Scientist: How can a small helical binder cover a site that mixes greasy side chains, polar groups and a loop rich in proline and glycine? The target is a bacterial DUF4440 domain-containing protein.

Target sequence: MSNDEQAIRTLIDTWMSASRRGDTAVVLDLMTDDVVFMTPGRPPFGKVAFAAMSAQMQNVQMEGTAEIEELQVAGDWAFVRNHLNITIRPPGEAAPVHYAGYTLTILRKDASGRWRLSRDANLVAPKV

Starting binder: DELLDEIEFDGNLGQDAYEEYKAIKERAEKKGKGPSKKDRERMKELRGIIRAAYSELAERHLSL

Backbone model:
């Protein structure tokens, strides 16, 4: 495994761990300033909107896994195809919701050698 | 400006419902008897609203 592949795998683990504990500052530091998130049926959104959504999610518990299906590095960019299994637990003793599906993520390595999430296409949906 | 408003408010509905849910629960705890029938019915309704709103927000927030 290359140093770049290991750094990307570490990024994914850090993102998942920080998301579980609601540590938005850590998650924001793992994305580029010009990040673009894409979800079905809605306009793409960036870092500012992500932070606002994260703030609204602070009373939600998130759990789950991200299984790397494909990881390819080419110079200063990479892509990852993940299969996610996520459970969210809303506040107020509301019933949990289970999600599964795939994401396609593009990452960029900056001049200092640090990898960050740059683009993310999210095909995750509620489990049937 | 209106587009920003449209983008932001699914989570706000969830937070409002959650704040009402907490208020009902807190009043019942102060009384020491648990919630009334009317309050239990409202709490059930609120749990549904909370779940729906936070599900929608989560679908947009899930990534990686």
């Amino acid at each position: 495994m290359s140093n770049d592949e290991q750094a990307i795998r570490t990024l994914i683990d850090t993102w998942m761990s920080a998301s579980r504990r609601g540590d938005t500052a850590v998650v924001l530091d793992l994305m580029t300033d010009d990040v673009v998130f894409m979800t079905p049926g809605r306009p793409p959104f960036g870092k500012v909107a992500f932070a606002a959504m994260s703030a609204q999610m602070q009373n939600v518990q998130m759990e789950g896994t991200a299984e790397i299906e494909e990881l390819q590095v080419a110079g200063d960019w990479a892509f990852v195809r993940n299969h996610l299994n996520i459970t969210i637990r809303p506040p107020g003793e509301a019933a949990p919701v289970h999600y599964a599906g795939y994401t396609l993520t593009i990452l960029r390595k900056d001049a200092s050698g640090r990898w960050r999430l740059s683009r993310d296409a999210n095909l995750v949906a509620p489990k049937v | 400006d209106e587009l920003l408003d449209e983008i932001e408010f699914d989570g706000n509905l969830g937070q409002d419902a959650y704040e009402e849910y907490k208020a009902i629960k807190e009043r019942a705890e102060k009384k020491g008897k648990g919630p009334s029938k009317k309050d239990r019915e409202r709490m059930k309704e609120l749990r549904g609203i909370i779940r729906a709103a936070y599900s929608e927000l989560a679908e947009r927030h899930l990534s990686l």

Colleague: It has to bury nonpolar surface without leaving polar groups unpartnered, using two helices and a short tail. All the structures and binding outcomes here are predictions, with no measured affinities behind them.

Scientist: What does the binder mutation R51W do?

Colleague: It underperforms in silico. In the binder's second helix, R51 hydrogen-bonds to the backbone of target A95 and P96. Tryptophan still lies against target A95 and V97 but loses those bonds, apparently without enough in return. The starting design remains the baseline.

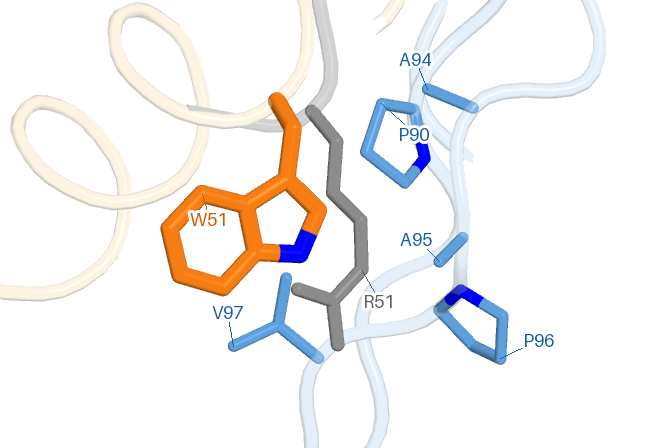
R51W near target A95, P96 and V97, with the old side chain gray, the new one orange and target residues blue. Each close-up shows one of several predicted models, with close polar atoms joined by dashes; the text counts only contacts that most of the models share.

Scientist: And E8Q, in the first helix?

Colleague: The prediction is essentially unchanged. E8 only grazes target Q56 and glutamine finds no lasting partner, so this charge seems dispensable. The baseline stays.

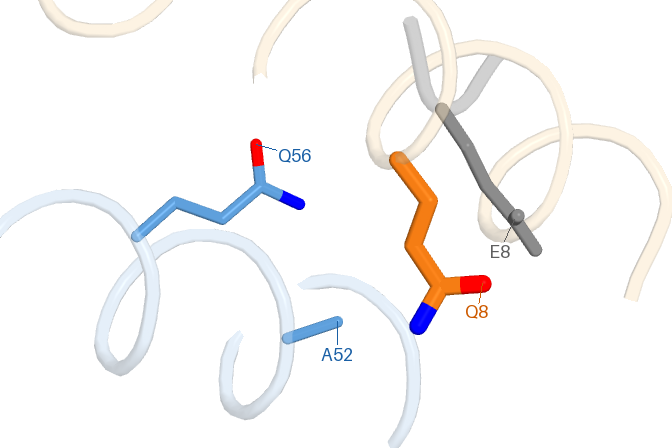
E8Q with target A52 and Q56.

Scientist: What about R51F, A58K and L64I together?

Colleague: That mutant falls far behind in the prediction and is dropped. It has no reliable placement, so its contacts are unknown. Binder A58 originally nestles against target I88 and Y99, where a long, charged lysine might fit poorly, but no single mutation can be blamed.

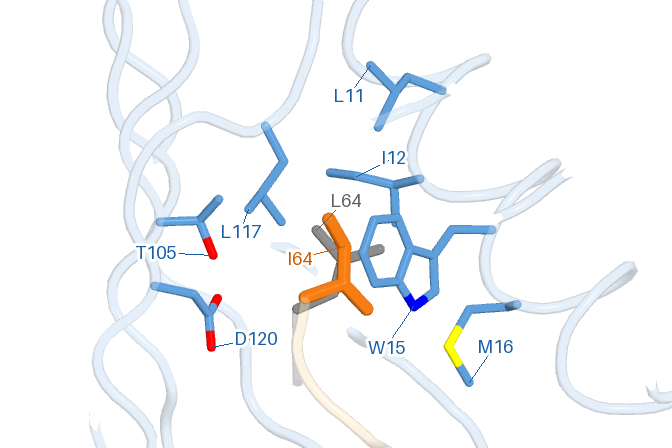
L64I with target I12, W15, T105 and L117.

Scientist: How do Q15K, R51L and S63F fare?

Colleague: The modelled interface deteriorates sharply. In the binder's tail, F63 reaches target W15, F45 and F50, beyond the F37 that serine touched. However, binder L64 loses its backbone hydrogen bonds to target N82 and D120, perhaps displaced by the ring. The bonds from binder Q15 to target N59 and from R51 to the target backbone also vanish. The baseline stands.

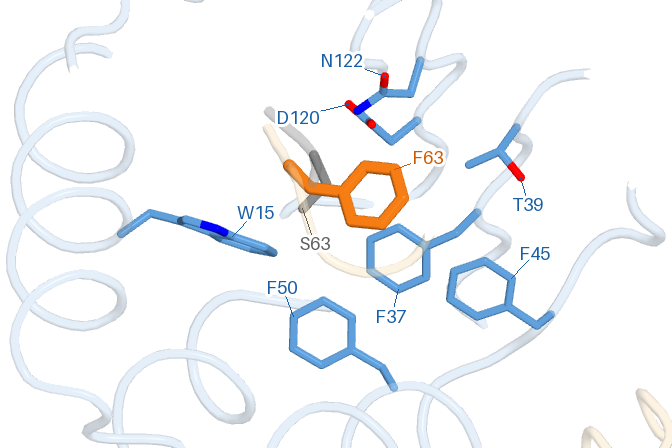
S63F among target W15, F37, F45 and F50.

Scientist: What happens with H61Y?

Colleague: It is predicted to strengthen binding. Near the end of the second helix, tyrosine keeps histidine's contacts with target F50, M53, S54 and M57, reaches M62 as binder L62 lets go of it, and hydrogen-bonds to S54. A larger ring with a hydroxyl seems to suit this greasy patch with its polar serine. This becomes the baseline.

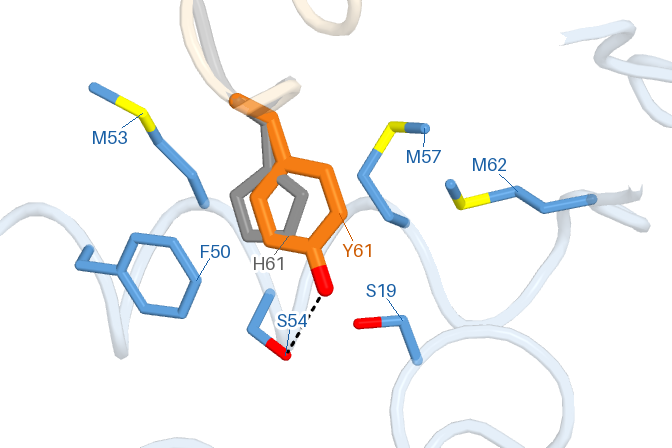
H61Y with target F50, M53, S54, M57 and M62.

Scientist: And E8D on that baseline?

Colleague: It comes out level in the prediction and is not kept. Neither acid holds a contact with the target, so shortening the side chain probably matters little.

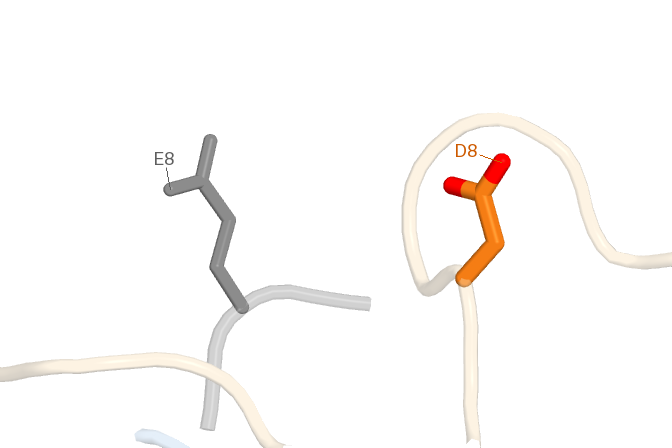
E8D, with the old binder laid onto the new pose and no target residue close enough to draw.

Scientist: What do Y18T, Y21H and R51V do together?

Colleague: The mutant is predicted to bind more weakly. All face the target's loop. Binder T18 keeps target P91 but loses G92, while H21 retains tyrosine's hydrogen bond to G92 but not to E93. V51 trades arginine's backbone bonds for contact with target A94, and binder Q15 releases target N59. The losses may add up, but their shares are unclear. The baseline holds.

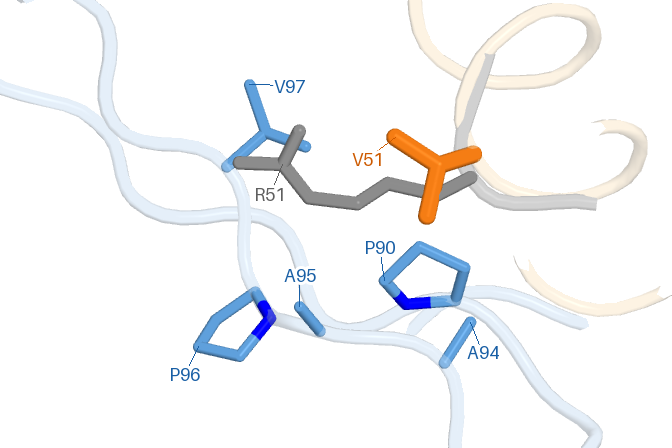
R51V beside target A94, A95, P96 and V97.

Scientist: How about L3V?

Colleague: The modelled interface is about as good as before. Near the binder's N-terminus, leucine merely brushes target P44 and valine makes no persistent contact, so little seems at stake. It is not adopted.

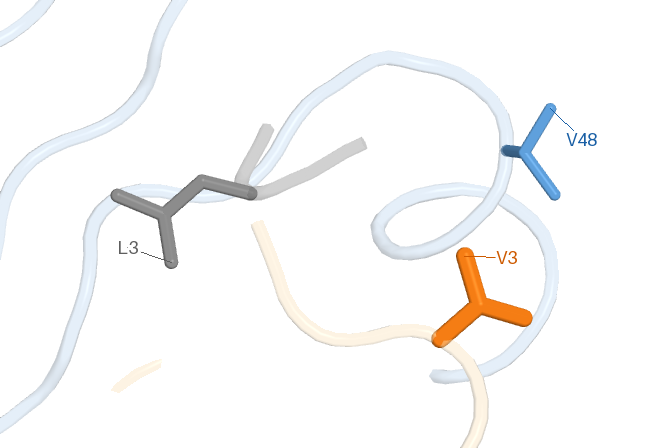
L3V near target V48, with the old binder laid onto the new pose.

Scientist: And R51L, S55L and A58L?

Colleague: They underperform badly in silico and are discarded. The mutant settles into no trustworthy pose. In the baseline, binder S55 hydrogen-bonds to target Y99 and A58 fits against I88 and Y99. Leucines would remove the hydroxyl and could crowd these strands, though that is only an inference.

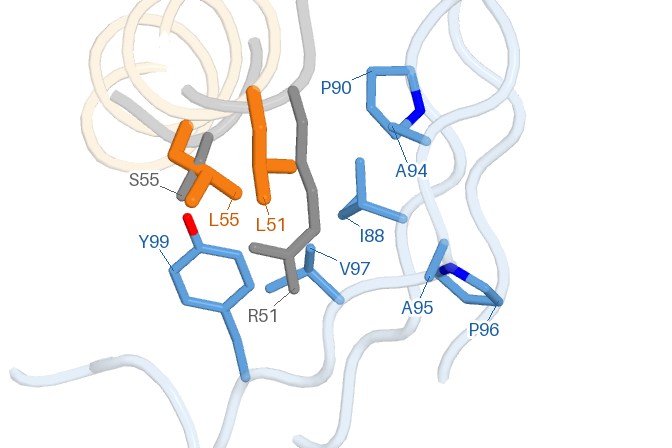
R51L and S55L with target I88, P90, V97 and Y99.

Scientist: What does L64I do alone?

Colleague: Predicted binding is about the same. Isoleucine loses target T105 but stays against I12, W15 and L117, and its backbone still bonds to N82, T103 and D120. This pocket appears to accept either isomer, so L64I alone is unlikely to explain the earlier result with R51F and A58K. The baseline keeps leucine.

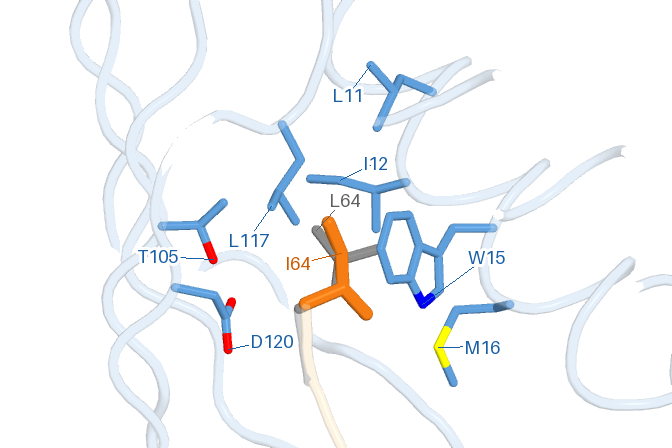
L64I beside target I12, W15, T105 and L117.

Scientist: What about F9Y, Q15S and Y61H?

Colleague: This mutant comes out behind in the prediction. Binder Y9 gains contact with target M53, but the short S15 loses glutamine's bond to N59. H61 gives up target M57, M62 and the hydrogen bond to S54. That fits tyrosine's earlier advantage, although the mutations are not separated here. The baseline is unchanged.

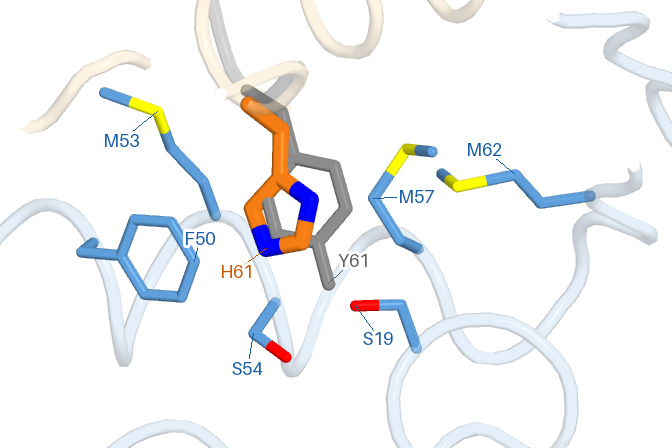
Y61H with target F50, S54, M57 and M62.

Scientist: And Y21Q, I50M and R51I?

Colleague: They are predicted to weaken binding greatly, and none is kept. Binder Q21 loses tyrosine's hold on target G92 and E93. M50 and I51 both end up against E93, abandoning the nonpolar contacts of their predecessors, and binder K25 loses its salt bridge to E93. The grip on the loop appears to unravel.

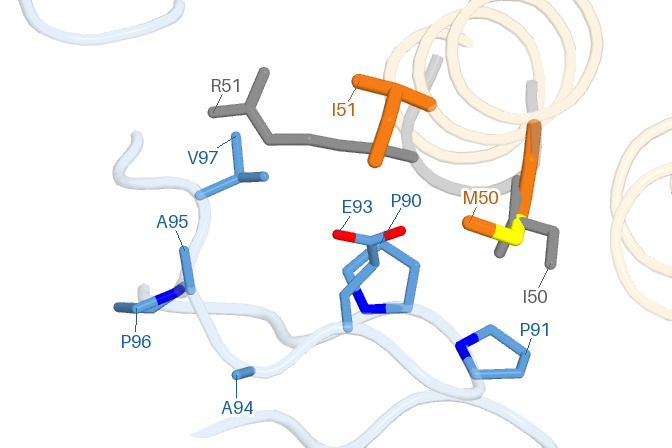
R51I and I50M with target P91, E93, A94 and V97.

Scientist: How do F9Y, E19D and R51V fare?

Colleague: The mutant outperforms the baseline in silico and replaces it. The mutated residues' own contacts don't explain why: positions 9 and 19 have no stable partners before or after, and V51 exchanges the backbone bonds for contact with target A94. Elsewhere, binder L3, I7 and R60 gain target A49, A52 and F45 respectively, while some second-helix contacts lapse. The binder may sit slightly differently, but no single mutation earns the credit. Arginine at 51 is evidently not essential.

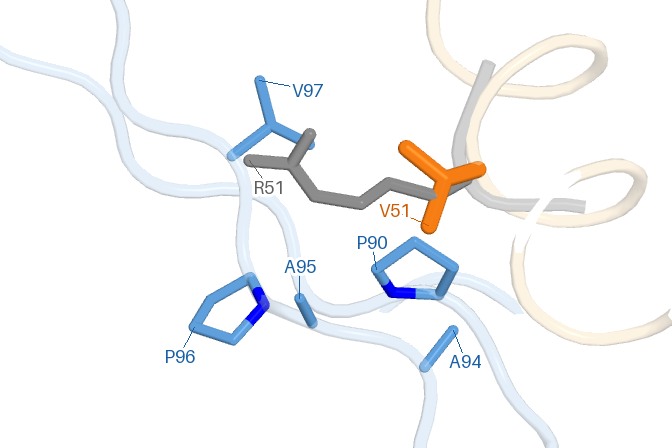
R51V with target P90, A94, A95 and V97.

Scientist: What about S55F, R60I and L64F?

Colleague: The mutant is predicted to bind far more weakly, so the baseline stays. No dependable pose emerges. Phenylalanine cannot supply binder S55's hydrogen bond to target Y99, and may overfill L64's pocket by target I12 and W15. R60I removes a positive charge near target R42, but any benefit is hidden in this combination.

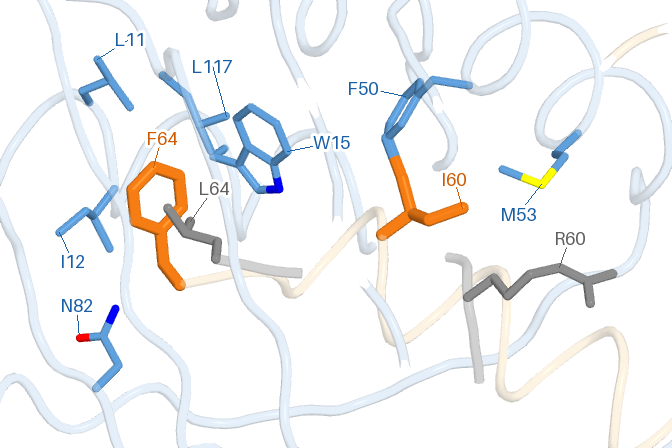
L64F and R60I with target I12, W15, F50 and M53.

Scientist: And Y21K?

Colleague: It drops far behind in the prediction and is rejected. From the first helix, tyrosine rests against target G92 and hydrogen-bonds to its backbone and to E93. Lysine scarcely reaches E93, despite the opposite charge, and binder L3 and L4 lose target A49. A rigid ring with a hydroxyl probably holds this loop better than a flexible cation.

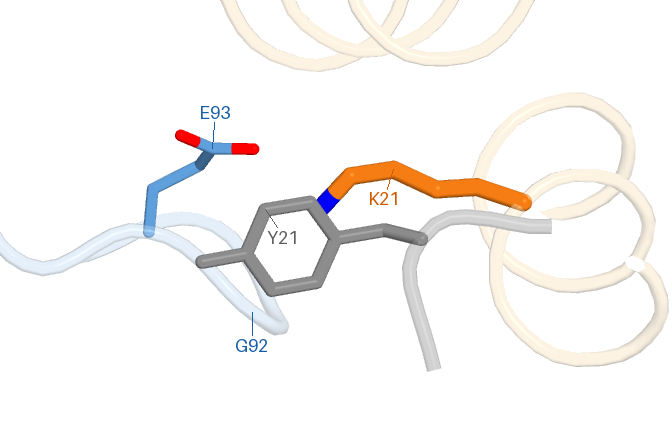
Y21K with target G92 and E93.

Scientist: What does N12D do?

Colleague: It makes no clear difference in silico and is left out. Both side chains only skim target Q56, so the added charge probably has little to act on.

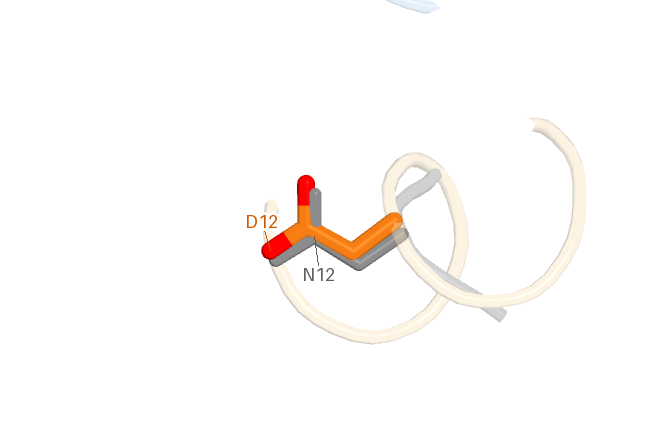
N12D, with no target residue close enough to draw.

Scientist: And Y18T alone?

Colleague: Predicted binding holds steady. Threonine keeps target P91 and loses G92. Binder Y21 loses its bond to the G92 backbone but leans against E93, which may compensate. The ring at 18 seems less important than the one at 21. The baseline retains Y18.

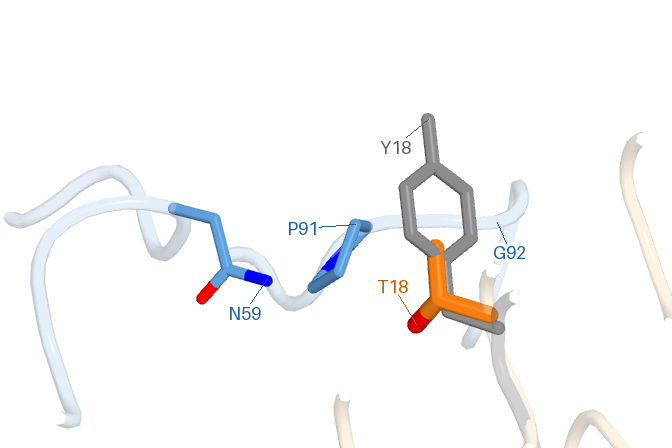
Y18T with target N59, P91 and G92.

Scientist: How about D16N?

Colleague: The prediction hardly moves. Neither residue engages the target from this first-helix position, which likely explains the indifference to charge. It is not carried forward.

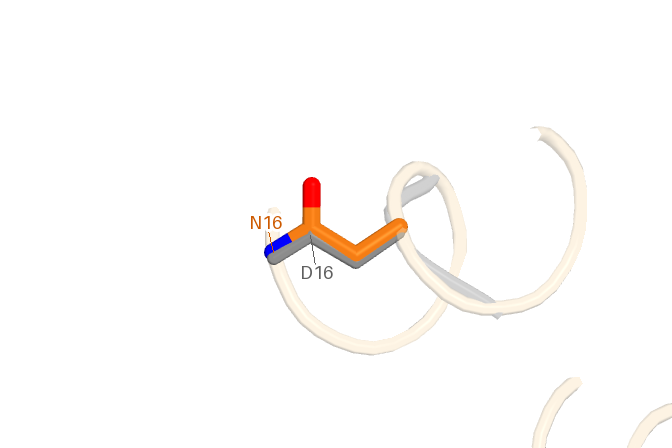
D16N, with no target residue near enough to show.

Scientist: Which design is best overall?

Colleague: The one carrying F9Y, E19D, R51V and H61Y. It comes out far ahead of the start in the prediction, with a confidently modelled interface.

Final binder: DELLDEIEYDGNLGQDAYDEYKAIKERAEKKGKGPSKKDRERMKELRGIIVAAYSELAERYLSL

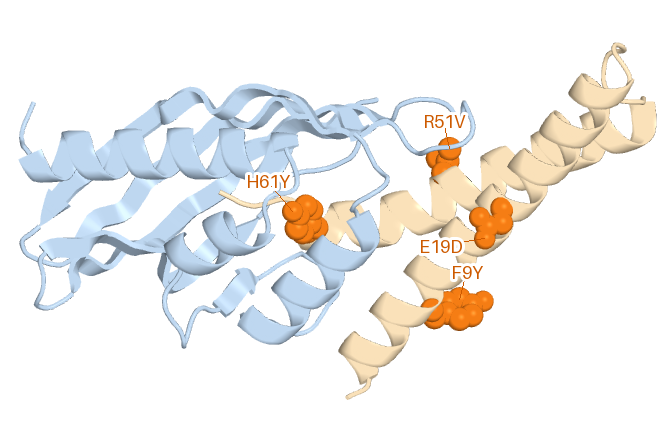
The final complex, with the target pale blue, the binder pale orange and side chains that differ from the start as orange spheres.

Scientist: So what does this target want from a binder?

Colleague: The predictions favor tyrosine at binder 21 against target G92 and E93, and at 61 against the patch around target F50, S54 and M57. They accept leucine or isoleucine at 64, with its backbone bonded to target N82, T103 and D120. Binder Q15 and Y54 bond to target N59, I50 and V51 give the loop nonpolar cover, K25 and E56 form salt bridges, and L3, L4 and I7 lie around target A49, though these roles are not tested singly. Binder positions 8, 12 and 16 tolerate conservative polar swaps.

The predictions argue against lysine at 21 and tryptophan at 51. They also lean toward small residues at 55, 58 and 63 and against phenylalanine at 64, although bulk at those positions appears only alongside other mutations.